Biochemist: The target is the DUF2019 domain-containing protein from Duganella rivi.

Target sequence: MKFLQSERETLIGFVKNAVDYCENIESGNSKAANLAEKRNNKIVAQLGDFSTDFLKPLLSYPSNSVRFVAAAHLMKTEVRDDAAKVLHNLARCPSGLMALSARAILDIYSNVS

Starting minibinder sequence: MDEIEELYKEFKELFKEAIKKLSKKERKEYEKYGKFIEELWKRYEKYRKNKKISEETKDFMNFFKNLLLAIIDMLREVLNK

Folding the sequences together gives this model.
Amino acid sequence: MKFLQSERETLIGFVKNAVDYCENIESGNSKAANLAEKRNNKIVAQLGDFSTDFLKPLLSYPSNSVRFVAAAHLMKTEVRDDAAKVLHNLARCPSGLMALSARAILDIYSNVS
Amino acid sequence: MDEIEELYKEFKELFKEAIKKLSKKERKEYEKYGKFIEELWKRYEKYRKNKKISEETKDFMNFFKNLLLAIIDMLREVLNK
Repeated sequence: MKFLQSERETLIGFVKNAVDYCENIESGNSKAANLAEKRNNKIVAQLGDFSTDFLKPLLSYPSNSVRFVAAAHLMKTEVRDDAAKVLHNLARCPSGLMALSARAILDIYSNVS
Repeated sequence: MDEIEELYKEFKELFKEAIKKLSKKERKEYEKYGKFIEELWKRYEKYRKNKKISEETKDFMNFFKNLLLAIIDMLREVLNK
């Protein structure tokens, strides 16, 4: 029960930080977006080897913000093909910083086989 | 002059011209993009000055480079219409 409660608290934090990140990039607030990103980087680092198992189900989370942030972290992992599909879908929006950011992340990893 | 600085200067030049072709509504939206890029440039300048080498700094530079490439492509499409 303790580990399930701890996982729930981690999920709540990750979701909040992902929404904060995307709201701030959409409003052009780079400083607030950077802070939210750092908070989620810390969560992923704390999860260590469990990070992929934690993030993979979030590729289907009913929030574009959560799917975007989860996919971004998964691009370095063995599930990057699934993450890339999410980012390609998000990049289809022609007029948003989330879409531009999704394209940027895809392009970072285009040279990695 | 480094690659990111070259891309940033290209972005600024293209942005100035693209704004002239946009509707008032589109211009407001694109100005938010410009503001975000400018703030990332300030963060980049800070990292370049301090010459810190960390994994987080490398991730930021890769992201910023590719975001500049993406927004440059978008601006070129505006200018070609």

Structural biologist: Every binding outcome here, like every structure, comes from a computed prediction rather than a measurement.

Biochemist: I'm thinking about F36V for the binder. Is it worth it?

Structural biologist: Probably not; binding is predicted to fall. F36, on the binder's second helix, rests against the target's I25 and L97. Valine still reaches both, but the binder's Y33 loses touch with target S95. The small, branched side chain probably covers this hydrophobic patch less fully than a ring.

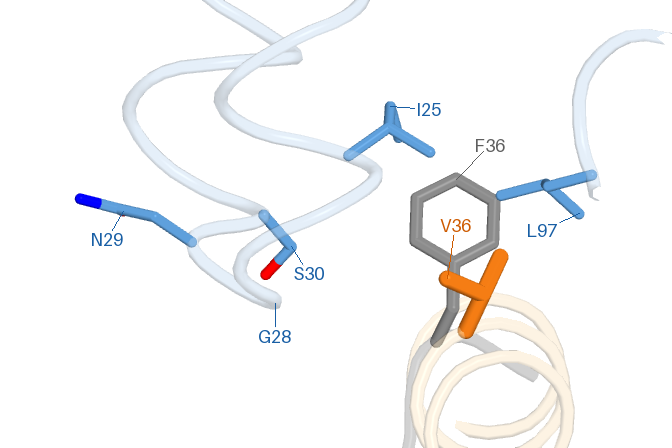
F36V beside target I25 and L97, with the old side chain gray, the new one orange and target residues blue. Only one of the repeated predictions is pictured each time, with dashes for its possible hydrogen bonds; only those that persist from model to model count as bonds in the text.

Biochemist: Does binding survive F36L intact?

Structural biologist: No, it is predicted to weaken sharply. The variant has no reliable placement on the target, so its contacts can't be read. Leucine is also hydrophobic, which suggests that target I25 and L97 need something more, perhaps phenylalanine's broad, flat shape.

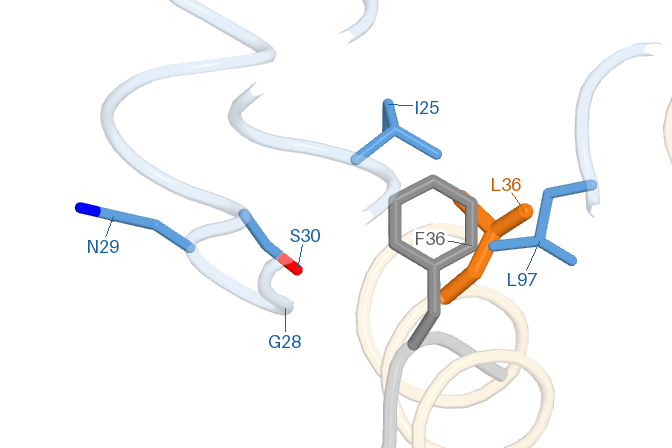
F36L with target I25, S30 and L97.

Biochemist: Sort E29Y into one of three bins: stronger binder, weaker binder, or no change.

Structural biologist: Weaker, by a large predicted margin. E29, on the binder's second helix, lies near the target's E26, so removing a negative charge looks helpful on paper. Yet with tyrosine, no convincing complex emerges. The ring may be hard to accommodate, but the contacts don't settle the cause.

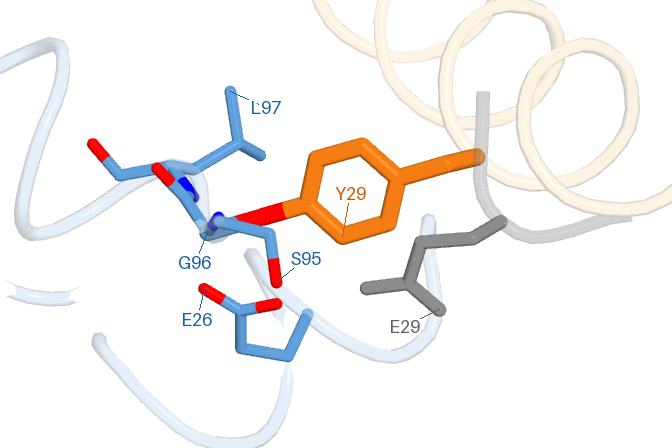
E29Y with target E26, S95, G96 and L97.

Biochemist: Is the L67A variant a stronger binder than its parent, the best design so far?

Structural biologist: No, it is predicted to be far weaker. L67, on the binder's third helix, leans on the target's L100, and the alanine variant can't be placed with confidence. Trimming the side chain to a methyl group probably leaves a gap in the hydrophobic packing.

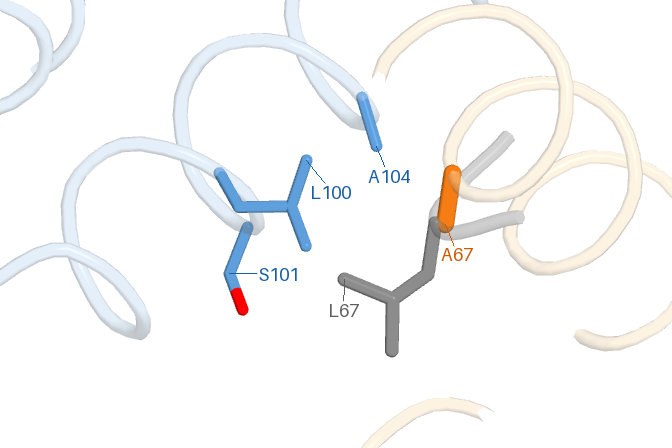
L67A with target L100, S101 and A104.

Biochemist: Would A70I be worth making?

Structural biologist: Probably not; a steep fall in binding is predicted. A70, on the binder's third helix, sits against the target's R103. With isoleucine, the binding arrangement becomes uncertain. A side chain that branches right beside the backbone may be awkward in that space.

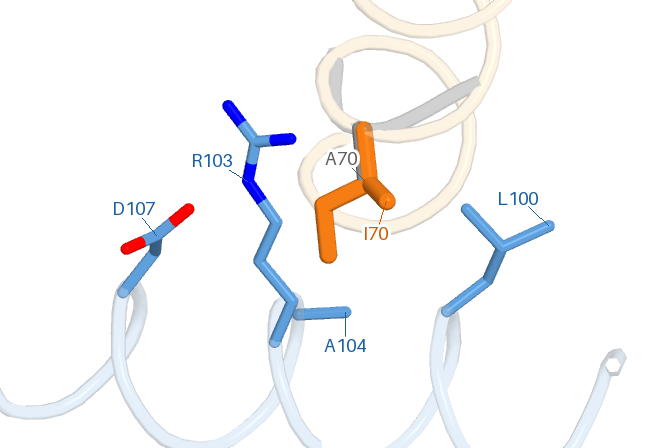
A70I laid onto the parent's pose, with target L100, R103, A104 and D107.

Biochemist: Does binding hold up under F63K?

Structural biologist: No, predicted binding weakens greatly. The binder's F63 nestles among S101, A104 and I105 on a target helix, and the lysine variant finds no dependable fit. The likely cost is twofold: losing the ring's packing and putting a charge against a largely nonpolar surface.

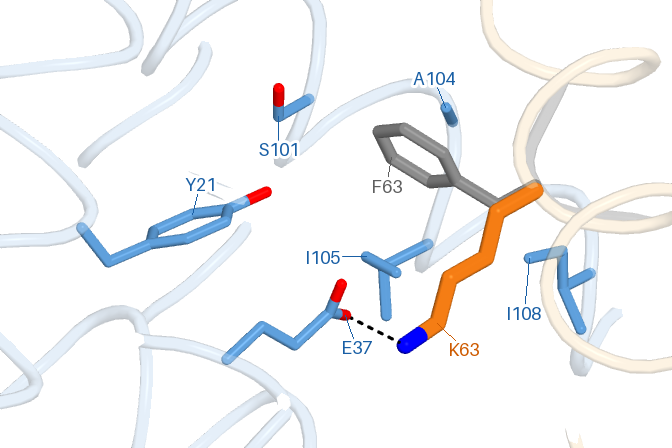
F63K with target Y21, E37, S101, A104 and I105.

Biochemist: Which bin does I71T go in: stronger, weaker or unchanged?

Structural biologist: Much weaker, as modelled. I71, on the binder's third helix, also touches target L100. The threonine variant gives no trustworthy complex to inspect. A smaller, polar residue could disturb that contact or the binder's own helix packing.

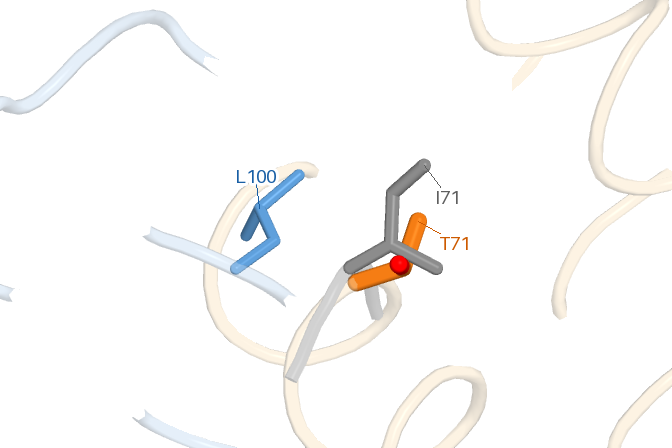
I71T laid onto the parent's pose, with target L100.

Biochemist: Does M74F bind more strongly than the parent?

Structural biologist: No, the two are predicted to be about equivalent. The binder's M74 meets target L100, and phenylalanine reaches P94 and S95 as well. Elsewhere, binder R43 gains packing against target N34, while binder Y33 loses target S95. Touching more residues brings no clear benefit, and the starting design remains the parent.

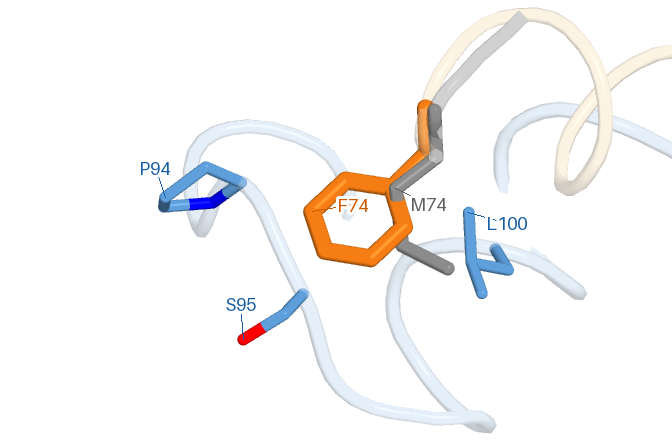
M74F with target P94, S95 and L100.

Biochemist: Is A70R a step worth taking?

Structural biologist: Probably, yes. A gain in binding is predicted. Arginine keeps alanine's contact with target R103 and adds a salt bridge to target D107, a plausible source of the gain. Its long, flexible chain can carry a charge out to that acid.

The surroundings shift too. Binder E29 now touches target S95 and hydrogen-bonds to the G96 backbone, while binder Y33 loses S95, and binder I71 and M74 lose target L100. A70R is carried forward in the new parent.

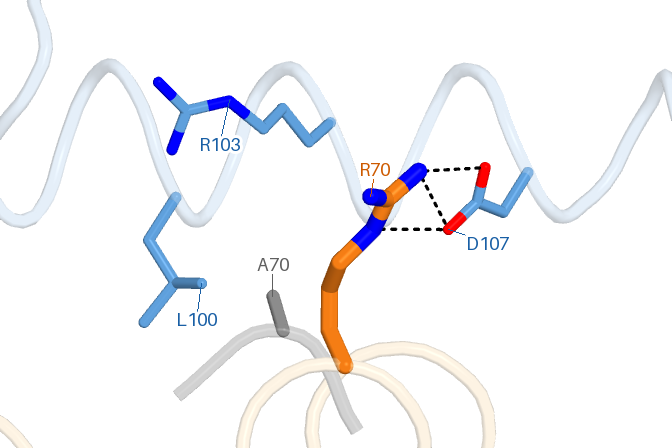
A70R with target L100, R103 and D107.

Biochemist: Does binding survive N66H intact?

Structural biologist: Yes, and it is predicted to improve. On the binder's third helix, histidine lies against the same target residues as asparagine: A104, D107 and I108. The contacts alone don't explain the gain, though a compact ring may fit that surface more closely. N66H joins A70R in the parent.

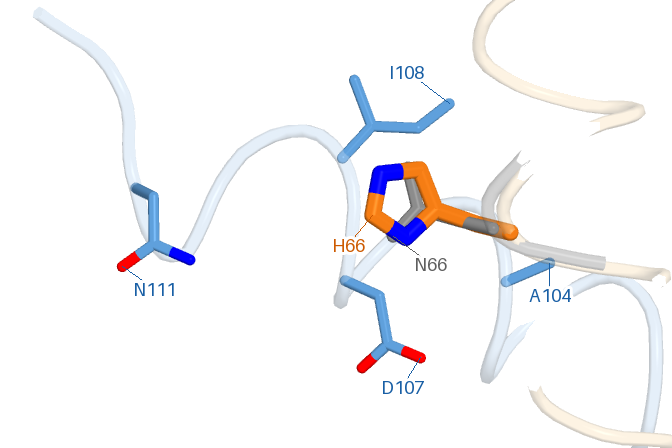
N66H with target A104, D107, I108 and N111.

Biochemist: Stronger binder, weaker binder or no change for E29R?

Structural biologist: A far weaker binder, by prediction. The parent's E29 touches target S95 and hydrogen-bonds to the G96 backbone, whereas arginine finds no lasting partner. The binder also loses hydrogen bonds from Y33 to target G96 and from E56 to target N41, plus a salt bridge from K32 to target E26. Its R70 now has the like charge of target R103 close by. Glutamate may help seat the binder by accepting a backbone hydrogen bond, which arginine's side chain cannot do.

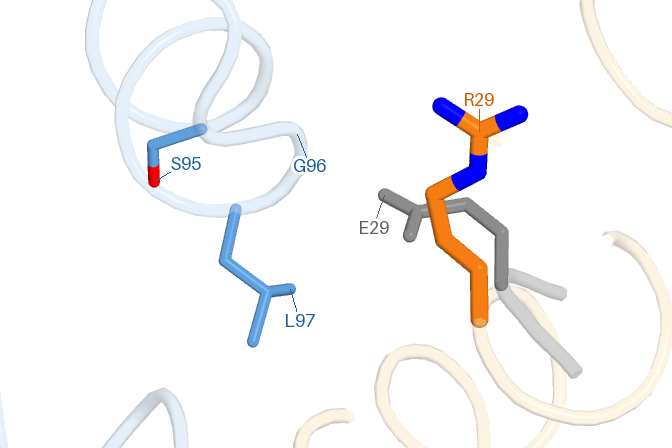
E29R with target S95, G96 and L97.

Biochemist: Is the H66W variant a stronger binder than the parent?

Structural biologist: No, it is expected to be much weaker. Histidine fits against target A104, D107 and I108, but tryptophan leaves the binder's placement in doubt. Since both asparagine and histidine are accommodated, the double ring is probably too large.

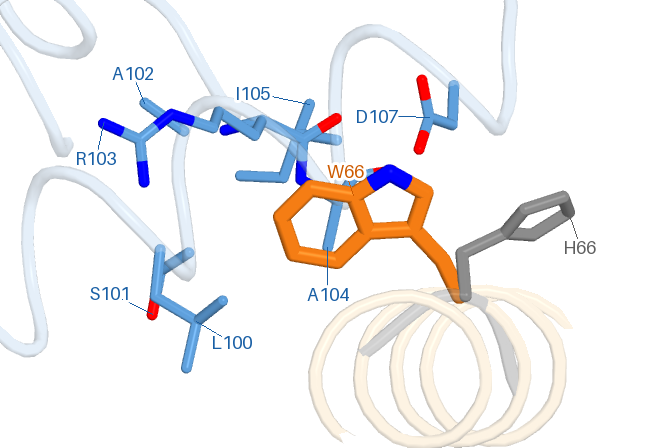
H66W laid onto the parent's pose, with target R103, A104, I105 and D107.

Biochemist: How about F36E? Is that worthwhile?

Structural biologist: Probably not; binding is predicted to drop a long way. Glutamate still touches target I25 and L97, but a carboxylate is a poor partner for nonpolar side chains and probably pays for shedding water. Binder E29 also loses target S95, and binder E39 and R43 lose their hydrogen bonds to target S30 and N34, respectively.

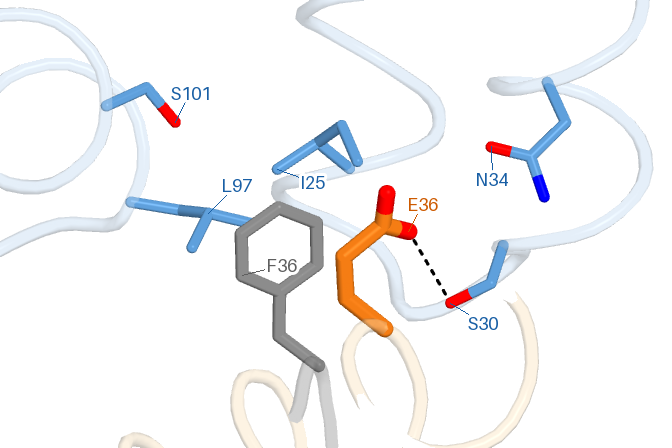
F36E with target I25, S30, N34 and L97.

Biochemist: Does binding come through R43I intact?

Structural biologist: No, it weakens severely in the prediction. R43, on the binder's second helix, hydrogen-bonds to target N34 and forms a salt bridge with target E37. Isoleucine only rests against target S30 and N34. New contacts appear from binder F36 to target S30 and from binder R70 to target L100, but they apparently can't replace the polar pairing.

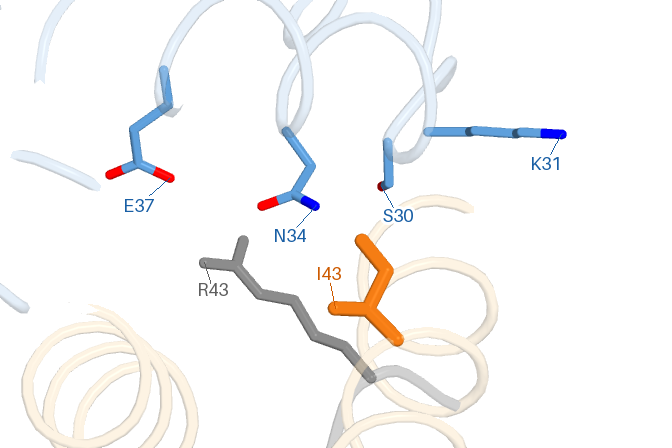
R43I with target S30, K31, N34 and E37.

Biochemist: Where would you sort F36M: stronger, weaker or unchanged?

Structural biologist: Weaker, and the computed loss is large. Methionine keeps contact with target I25 and L97, while binder K32 loses its salt bridge to target E26. Those contacts don't fully explain such a drop. Taken with valine, leucine and glutamate, the result suggests that this patch favors a rigid aromatic ring.

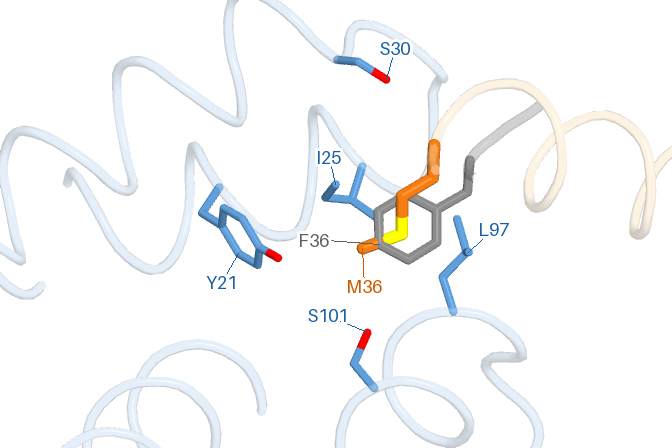
F36M with target Y21, I25, S30 and L97.

Biochemist: Does N62Q make a stronger binder than the parent?

Structural biologist: No, predicted binding is about the same. Either amide, on the binder's third helix, touches target I108, so the extra length seems tolerated. Binder E39 loses its hydrogen bond to target S30 at no evident cost. The parent keeps N62.

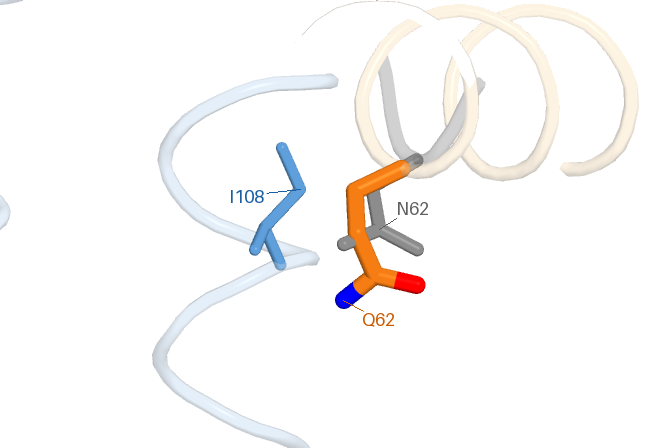
N62Q with target I108.

Biochemist: I'm considering R70K. Is that mutation worth it?

Structural biologist: Probably not; binding is expected to fall. Lysine retains both the contact with target R103 and the salt bridge to target D107, so the contacts offer no explanation. Arginine's flat guanidinium group may pair with the carboxylate in a better geometry.

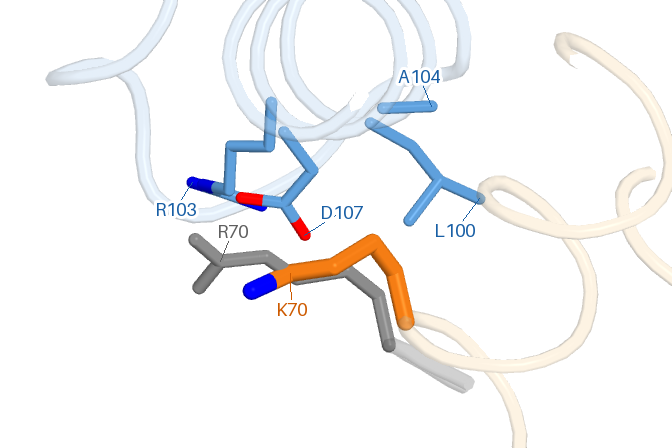
R70K with target L100, R103, A104 and D107.

Biochemist: Does binding withstand L40R?

Structural biologist: Yes, and the prediction is that it improves. L40, on the binder's second helix, has no consistent contact with the target. Arginine hydrogen-bonds to target Y21 and forms a salt bridge with target E37. These apparently outweigh the loss of binder K32's salt bridge to target E26 and binder E39's hydrogen bond to target S30. L40R is kept in the parent.

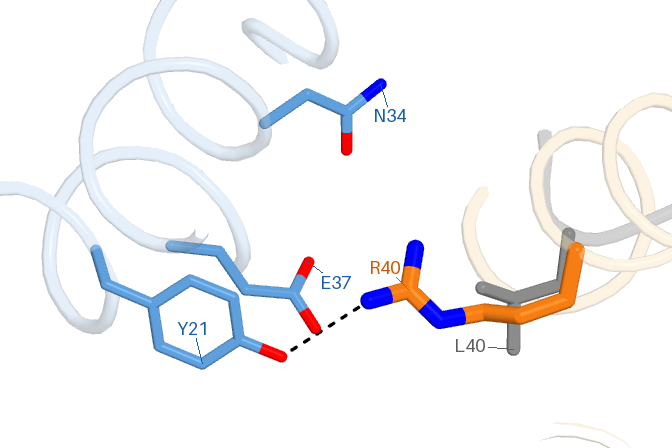
L40R with target Y21, N34 and E37.

Biochemist: Which bin for K51G: stronger, weaker or no change?

Structural biologist: No real change is predicted. Position 51 lies in a binder loop, and neither lysine nor glycine engages the target in any sustained way, which probably explains the indifference. The parent keeps K51.

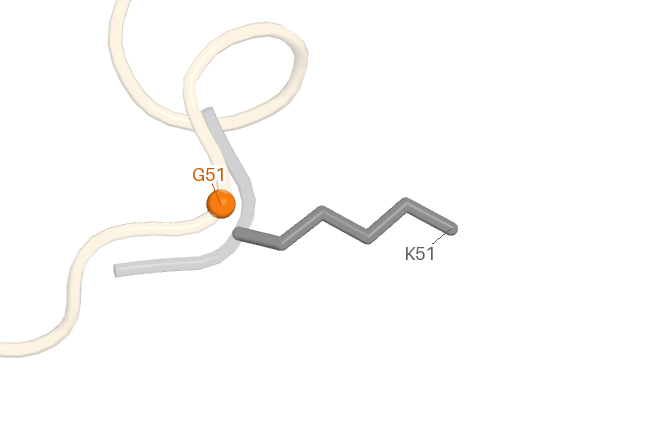
K51G, with no target residue close enough to be drawn.

Biochemist: Which design comes out best overall?

Structural biologist: The one carrying L40R, N66H and A70R. It is predicted to bind far better than the starting design, and its interface is modelled with confidence.

Final sequence: MDEIEELYKEFKELFKEAIKKLSKKERKEYEKYGKFIEERWKRYEKYRKNKKISEETKDFMNFFKHLLLRIIDMLREVLNK

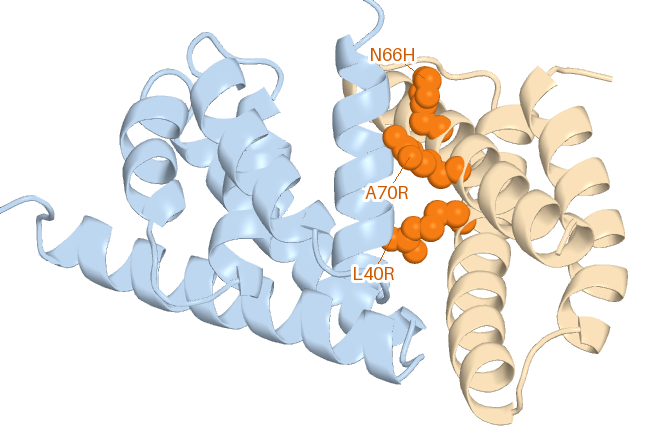
The whole final complex, with the target pale blue, the binder pale orange and the side chains of L40R, N66H and A70R as orange spheres.

Biochemist: So what does this target want from a binder?

Structural biologist: The predictions favor two helices presenting a closely fitted hydrophobic center. That means binder F36 against target I25 and L97, binder F63 against target S101, A104 and I105, and binder L67 against target L100. Beside these, binder Y33 lies along target G96, L97 and L100 and hydrogen-bonds to the G96 backbone, while binder E29 meets target S95. At binder position 66, histidine suits target A104, D107 and I108 better than asparagine or tryptophan.

Around that center, they favor arginines that reach the target's acids. Binder R40 and R43 both pair with target E37 and hydrogen-bond to target Y21 and N34, respectively. Binder R70 pairs with target D107, where lysine does less well. Binder D59 also pairs with target K76, and binder E39 contacts target S30 and N34, though no mutation tests those two or Y33.

They disfavor replacing the binder's F36, even with valine, leucine or methionine, as well as putting charge at 36 or 63, shrinking L67, or placing tryptophan at 66. The same goes for isoleucine at 43 or 70, tyrosine or arginine at 29, and, in the starting design, threonine at 71. M74F, N62Q and K51G make little predicted difference. Overall, the predictions favor preserving the hydrophobic center and adding well-matched polar partners at its edges.